Student: How does a nanobody grip a greasy patch bordered by charged side chains and exposed backbone? That is the problem posed by this site on the addiction module toxin RelE, from unclassified Candidatus Micrarchaeota.

The target sequence: MDSFEINFEPGWDKYFAKLDHPVQERILKKIMQLQSGIQSRHLKHGLSFFVEEIGGYRIAFKSDDTAKKRKVYFAGSHKDYEKWYKSQ

The starting nanobody: QWQLVESGGGLVQAGGSLRLSCTASGFNFEILGMGWYRQTAGNEREWVAFIGRYGSTDYADSVKGRFTISRDNAKNTVYLQMNSLKPEDTAVYYCAALARTGGDGRLYWGQGTPVTVSS

In silico complex, binder last:
Amino acid sequence: MDSFEINFEPGWDKYFAKLDHPVQERILKKIMQLQSGIQSRHLKHGLSFFVEEIGGYRIAFKSDDTAKKRKVYFAGSHKDYEKWYKSQ
Amino acid sequence: QWQLVESGGGLVQAGGSLRLSCTASGFNFEILGMGWYRQTAGNEREWVAFIGRYGSTDYADSVKGRFTISRDNAKNTVYLQMNSLKPEDTAVYYCAALARTGGDGRLYWGQGTPVTVSS
């Protein structure tokens, strides 16, 4: 079974920091849960990111299943996700 | 140097209670949230509970209603009150902290505290 080390790409929190505190905590809870198992979303838009959806918010991360490491690149609103994704 | 130190594990009979503690020290900056995980023999770590820095909590379905996470900010300590314990709660319990280091964040781990629930 997969127990993943979680870390963050520098700059991941650019959009996250704008969110009000209850939303930040919902997202942080979900990020901590990325240490376990396969998430429900597959790669979208032809890039190598997994996307976890939480209502109107998104977490984008990469998963190295061999090394058991996941890195969070983005957390924010769906609208900000579209901006971030297009600039990747 | 940062530390996460768990305590309060041990042997308890089914139906009993334990309170785990985790004290965080030496973090140069912000702890964003904390939680508890557990690992049974032959299995991977599973999430148990979360507490955010602004007070939100959540629990895995398997422990909801029996376990309570709380925090004492003055002591920089989180607690896991475990009631109505079952043999399937037997595991090594790990404290975890999501914290920023040097401009990014990481999930940091304690060394674990064993809990055995006998029938």

Tutor: All structures and outcomes here are computed, with no experiment behind them. Numbering is sequential along each chain. Initially, binder F50 and L98 cover target L28 and M32 on a helix, CDR2 hydrogen-bonds to target E25, and CDR3 pairs with the target strand at I6 and F8. Each design is compared with the template, the best design so far.

Student: What does R53K do in CDR2?

Tutor: Predicted affinity is essentially unchanged, so the template stays. Either residue hydrogen-bonds to target E25 through its backbone, which probably explains the tolerance.

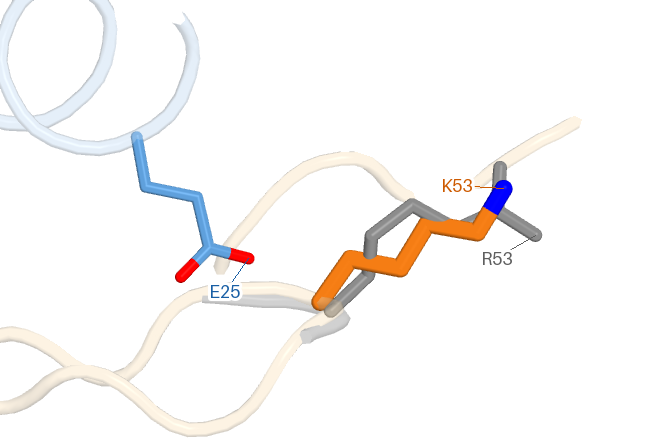
R53K near target E25, with the old side chain gray, the new one orange and the target blue. Only one of the repeated predictions is pictured each time, with dashes for its possible hydrogen bonds; the discussion ignores those that don't recur across predictions.

Student: And F50R with R53F, both in CDR2?

Tutor: Predicted affinity decreases sharply. Binder F50 lies against target L28, K29 and M32, but this design has no reliable placement. Arginine plausibly suits neither the hydrophobic patch nor the lysine, though either substitution could be responsible.

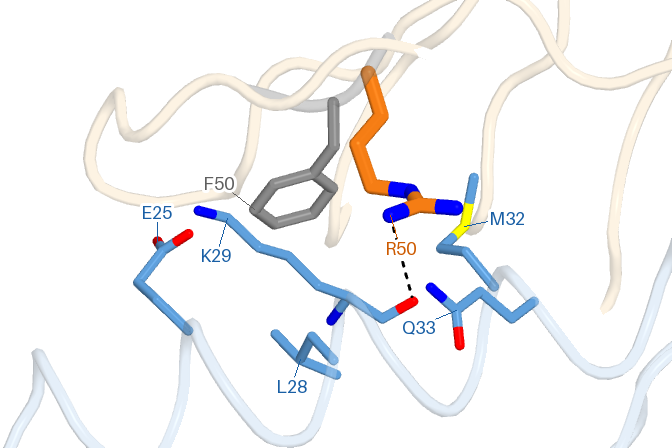
F50R with target E25, L28, K29, M32 and Q33.

Student: What about G52H in the same loop?

Tutor: It is predicted to weaken binding greatly. Glycine just grazes target E25, and with histidine the complex cannot be modelled confidently. There may be too little room for a ring.

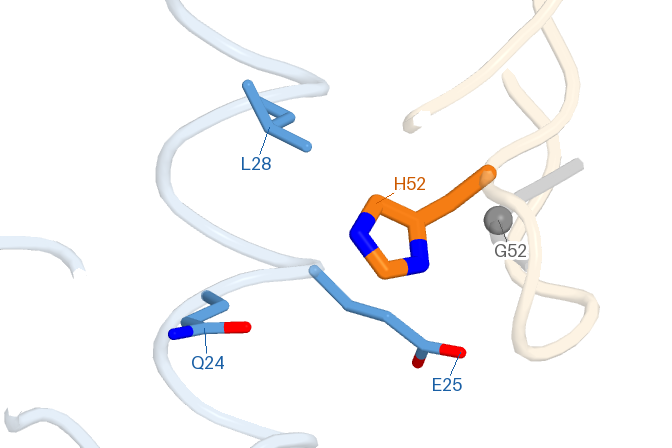
G52H beside target Q24, E25 and L28.

Student: How does A96L fare, at the base of CDR3?

Tutor: The predicted effect is neutral, and alanine stays. Leucine rests against target M32, which alanine hardly reaches, so extra hydrophobic contact need not bring a benefit.

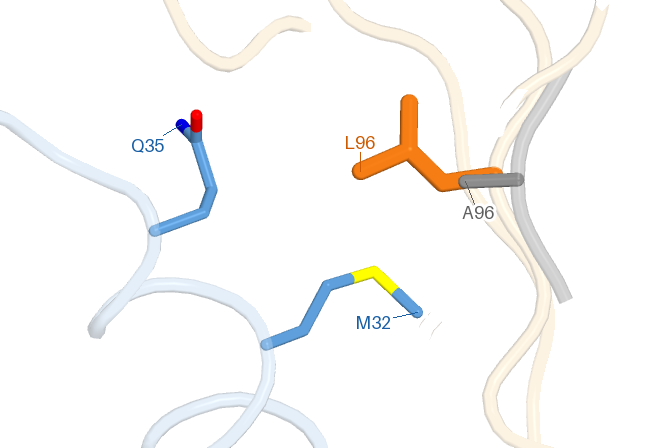
A96L near target M32 and Q35.

Student: Further along CDR3, what about D104L?

Tutor: Predicted affinity holds about level, and the template stands. Aspartate brushes target F8 and P10, while leucine only skims F8.

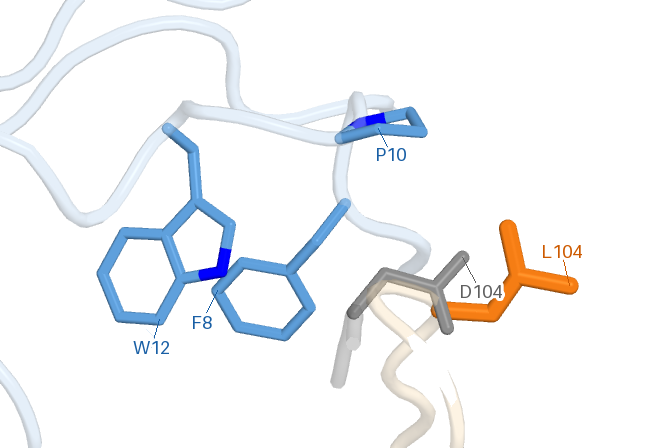
D104L with target F8, P10 and W12.

Student: And D104G?

Tutor: Predicted affinity increases, making this the template. Glycine lightly touches target E9 and W12 as well as F8 and P10. Since leucine also removes the charge, the gain more likely reflects glycine's small size or backbone freedom.

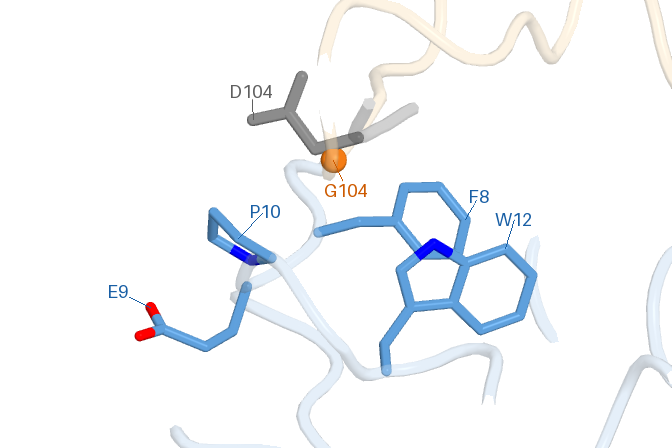
D104G with target F8, E9, P10 and W12.

Student: What happens with G104M?

Tutor: This design is predicted to bind more weakly, so glycine stays. Methionine leans on target P10, but binder R106 loses contact with target N7. A side chain here may shift the loop.

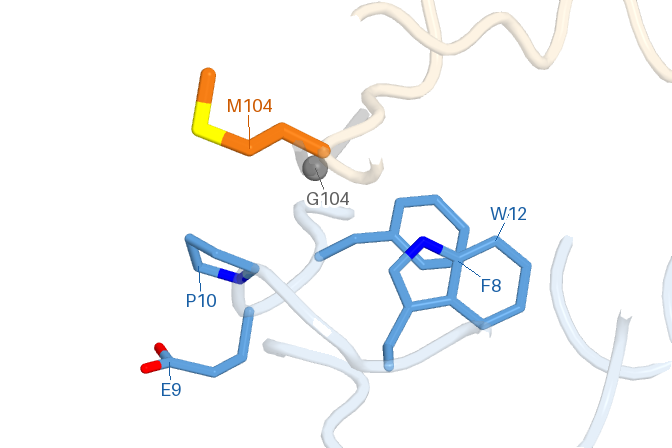
G104M with target F8, E9, P10 and W12.

Student: How about R100H and T101E together in CDR3?

Tutor: The predicted effect is negative, and neither is kept. Binder R100's salt bridge to target D13 gives way to a hydrogen bond and packing from histidine, and binder R106 leaves target N7. Position 101 has no consistent target contact either way, but its share of the loss is unknown.

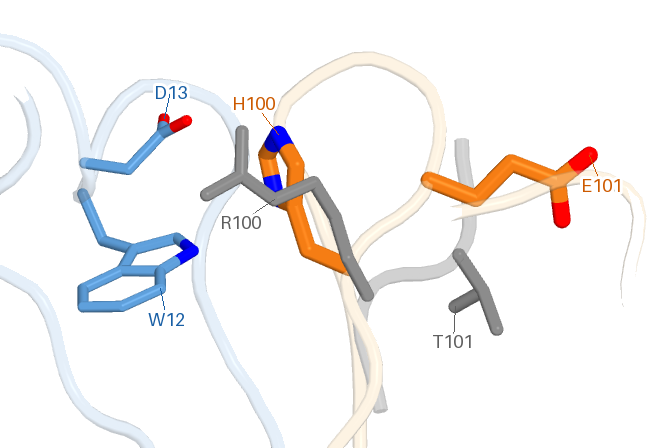
R100H and T101E with target W12 and D13.

Student: What does G33A do in CDR1?

Tutor: It is predicted to strengthen binding and joins the template. Glycine scarcely meets target M32, whereas alanine sits against target L28. Its methyl probably fills a small hydrophobic gap, outweighing the lost contact between binder W47 and target Q33.

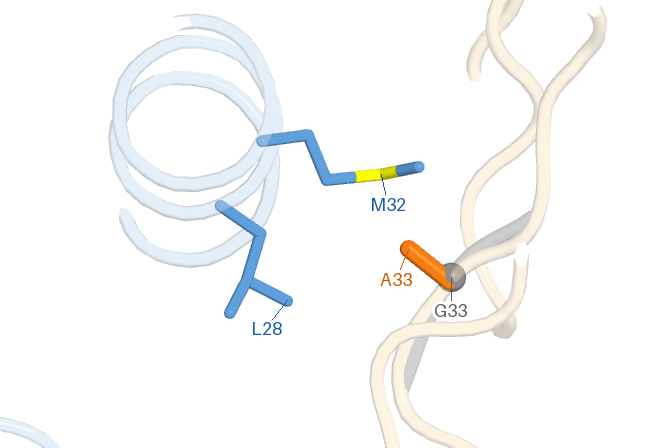
G33A beside target L28 and M32.

Student: On that template, what about F50R with R53K?

Tutor: Predicted affinity decreases steeply. No dependable arrangement emerges to replace binder F50's contacts with the helix. Because R53K alone is neutral in the starting design, F50R is the likely cause.

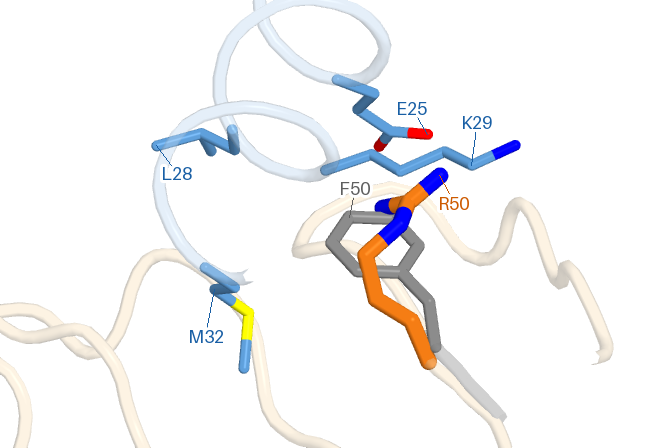
F50R with target E25, L28, K29 and M32.

Student: And Y54D in CDR2?

Tutor: The predicted effect is strongly negative. Tyrosine lies along target H21 and E25, while aspartate brings a negative charge next to E25, probably repelling it. Backbone hydrogen bonds from binder positions 54 and 56 to E25 disappear, as does binder A33's contact with target L28. New contacts with target Q24 and Q33 apparently cannot compensate.

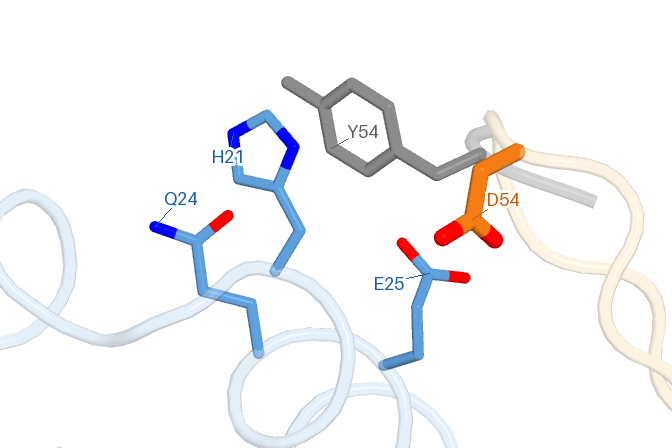
Y54D near target H21, Q24 and E25.

Student: What about G52K?

Tutor: This design is predicted to bind far more weakly. Glycine's light touch on target E25 gives way to an uncertain binding arrangement. Lysine could complement that glutamate in principle, so bulk is the likelier problem.

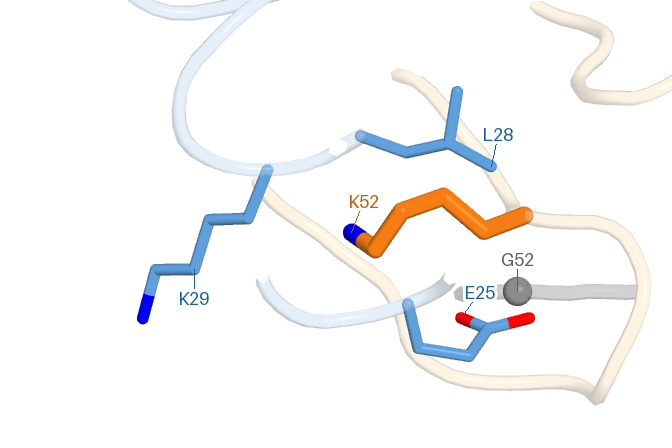
G52K with target E25, L28 and K29.

Student: And G52H on the current template?

Tutor: Again, predicted affinity decreases greatly, and glycine stays. Histidine now presses against target E25, L28 and K29, but binder A33 loses L28, and binder F50 loses both L28 and K29. The ring seems to crowd its neighbors off the helix.

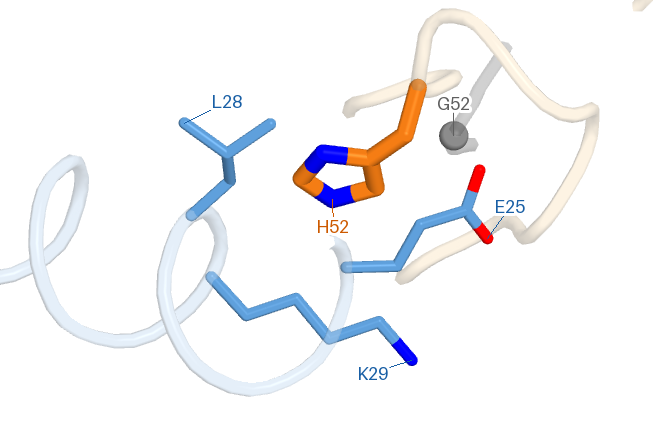
G52H with target E25, L28 and K29.

Student: What do A99D and R100A do together in CDR3?

Tutor: The design is predicted to bind more tightly and becomes the template. The salt bridge to target D13 goes, but binder A100 nestles against target F8 and W12, its backbone hydrogen-bonding to W12. Binder position 99, previously without steady contact, now grazes F8.

Elsewhere, binder R53 gains contacts with target Q24 and L28, and binder G55 a backbone hydrogen bond to target E25. Binder L32 leaves target W12 and L28, and binder Y37 loses its hydrogen bond to target M32. A small residue may let CDR3 settle against the aromatic rings, but neither substitution can take sole credit.

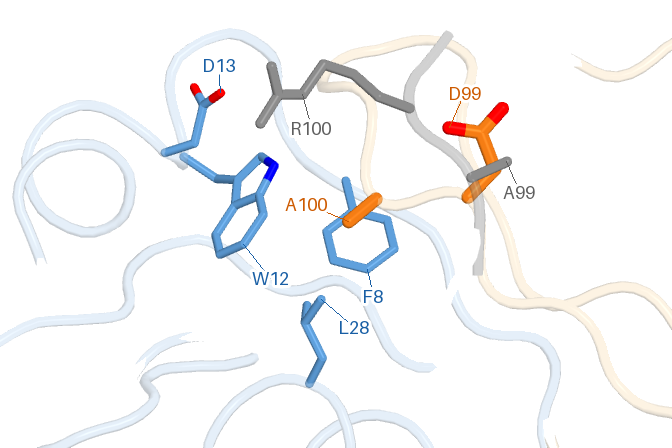
A99D and R100A with target F8, W12, D13 and L28.

Student: How does D58E fare in CDR2?

Tutor: Predicted affinity barely moves, so aspartate stays. Both acids touch target K29 and form a salt bridge with it, suggesting that either length serves.

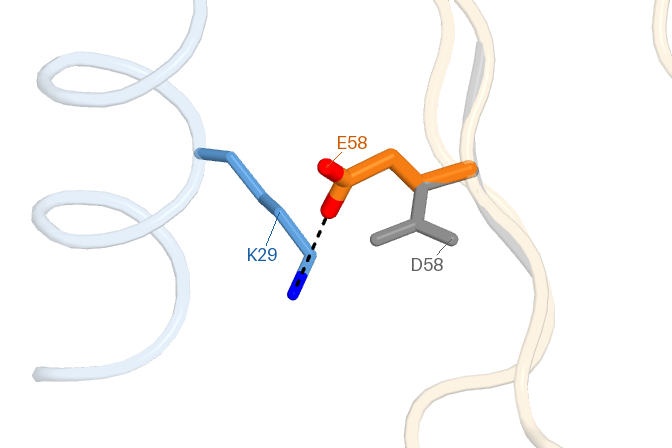
D58E beside target K29.

Student: And A100G in CDR3?

Tutor: It is predicted to weaken binding. Glycine keeps the backbone hydrogen bond to target W12 but loses the packing against F8 and W12. Among other shifts, binder G103 loses its backbone pairing with target F8, and binder E44 approaches the like-charged target D2, although binder Y37 regains its hydrogen bond. Alanine's methyl probably helps seat the loop.

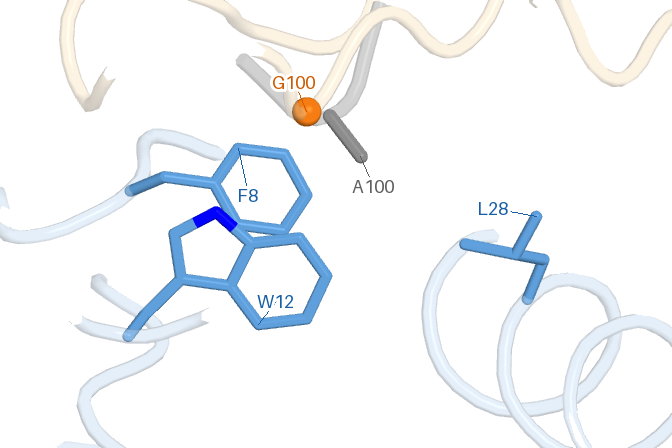
A100G with target F8, W12 and L28.

Student: Which design ranks best overall?

Tutor: The one carrying G33A, A99D, R100A and D104G. It is predicted to bind far more tightly than the start, with a confidently modelled interface.

Its sequence: QWQLVESGGGLVQAGGSLRLSCTASGFNFEILAMGWYRQTAGNEREWVAFIGRYGSTDYADSVKGRFTISRDNAKNTVYLQMNSLKPEDTAVYYCAALDATGGGGRLYWGQGTPVTVSS

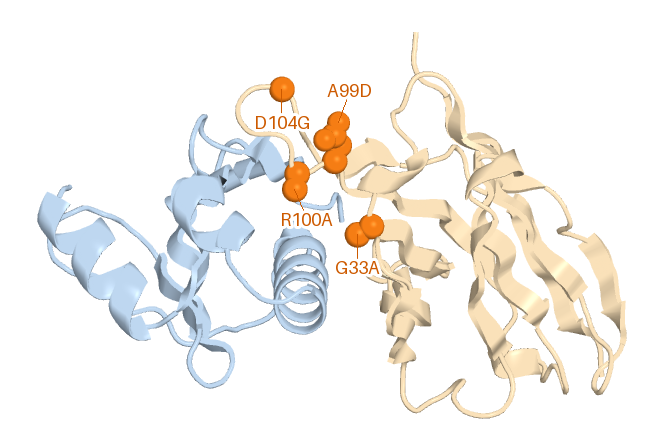
The final complex, with the target pale blue, the binder pale orange and side chains that differ from the start as orange spheres.

Student: What does this target want from a binder?

Tutor: The predictions favor close hydrophobic cover of target L28, I31 and M32, shared among binder A33, F50, L98 and L107, with framework Y37 and W109 against target Q35. Around this core, the CDR2 backbone and S56 hydrogen-bond to target E25, binder Y54 lies against target H21, and an acid at binder position 58 pairs with target K29.

In CDR3, they favor alanine at 100 against target F8 and W12, seen only alongside D99, and glycine at 104, while binder G103 and L107 pair with the target strand. They argue against bulk at binder position 52, aspartate at 54 and, most likely, arginine at 50. Where the binder lies close to this target, a small side chain that fits is generally predicted to serve better than a large one that touches more.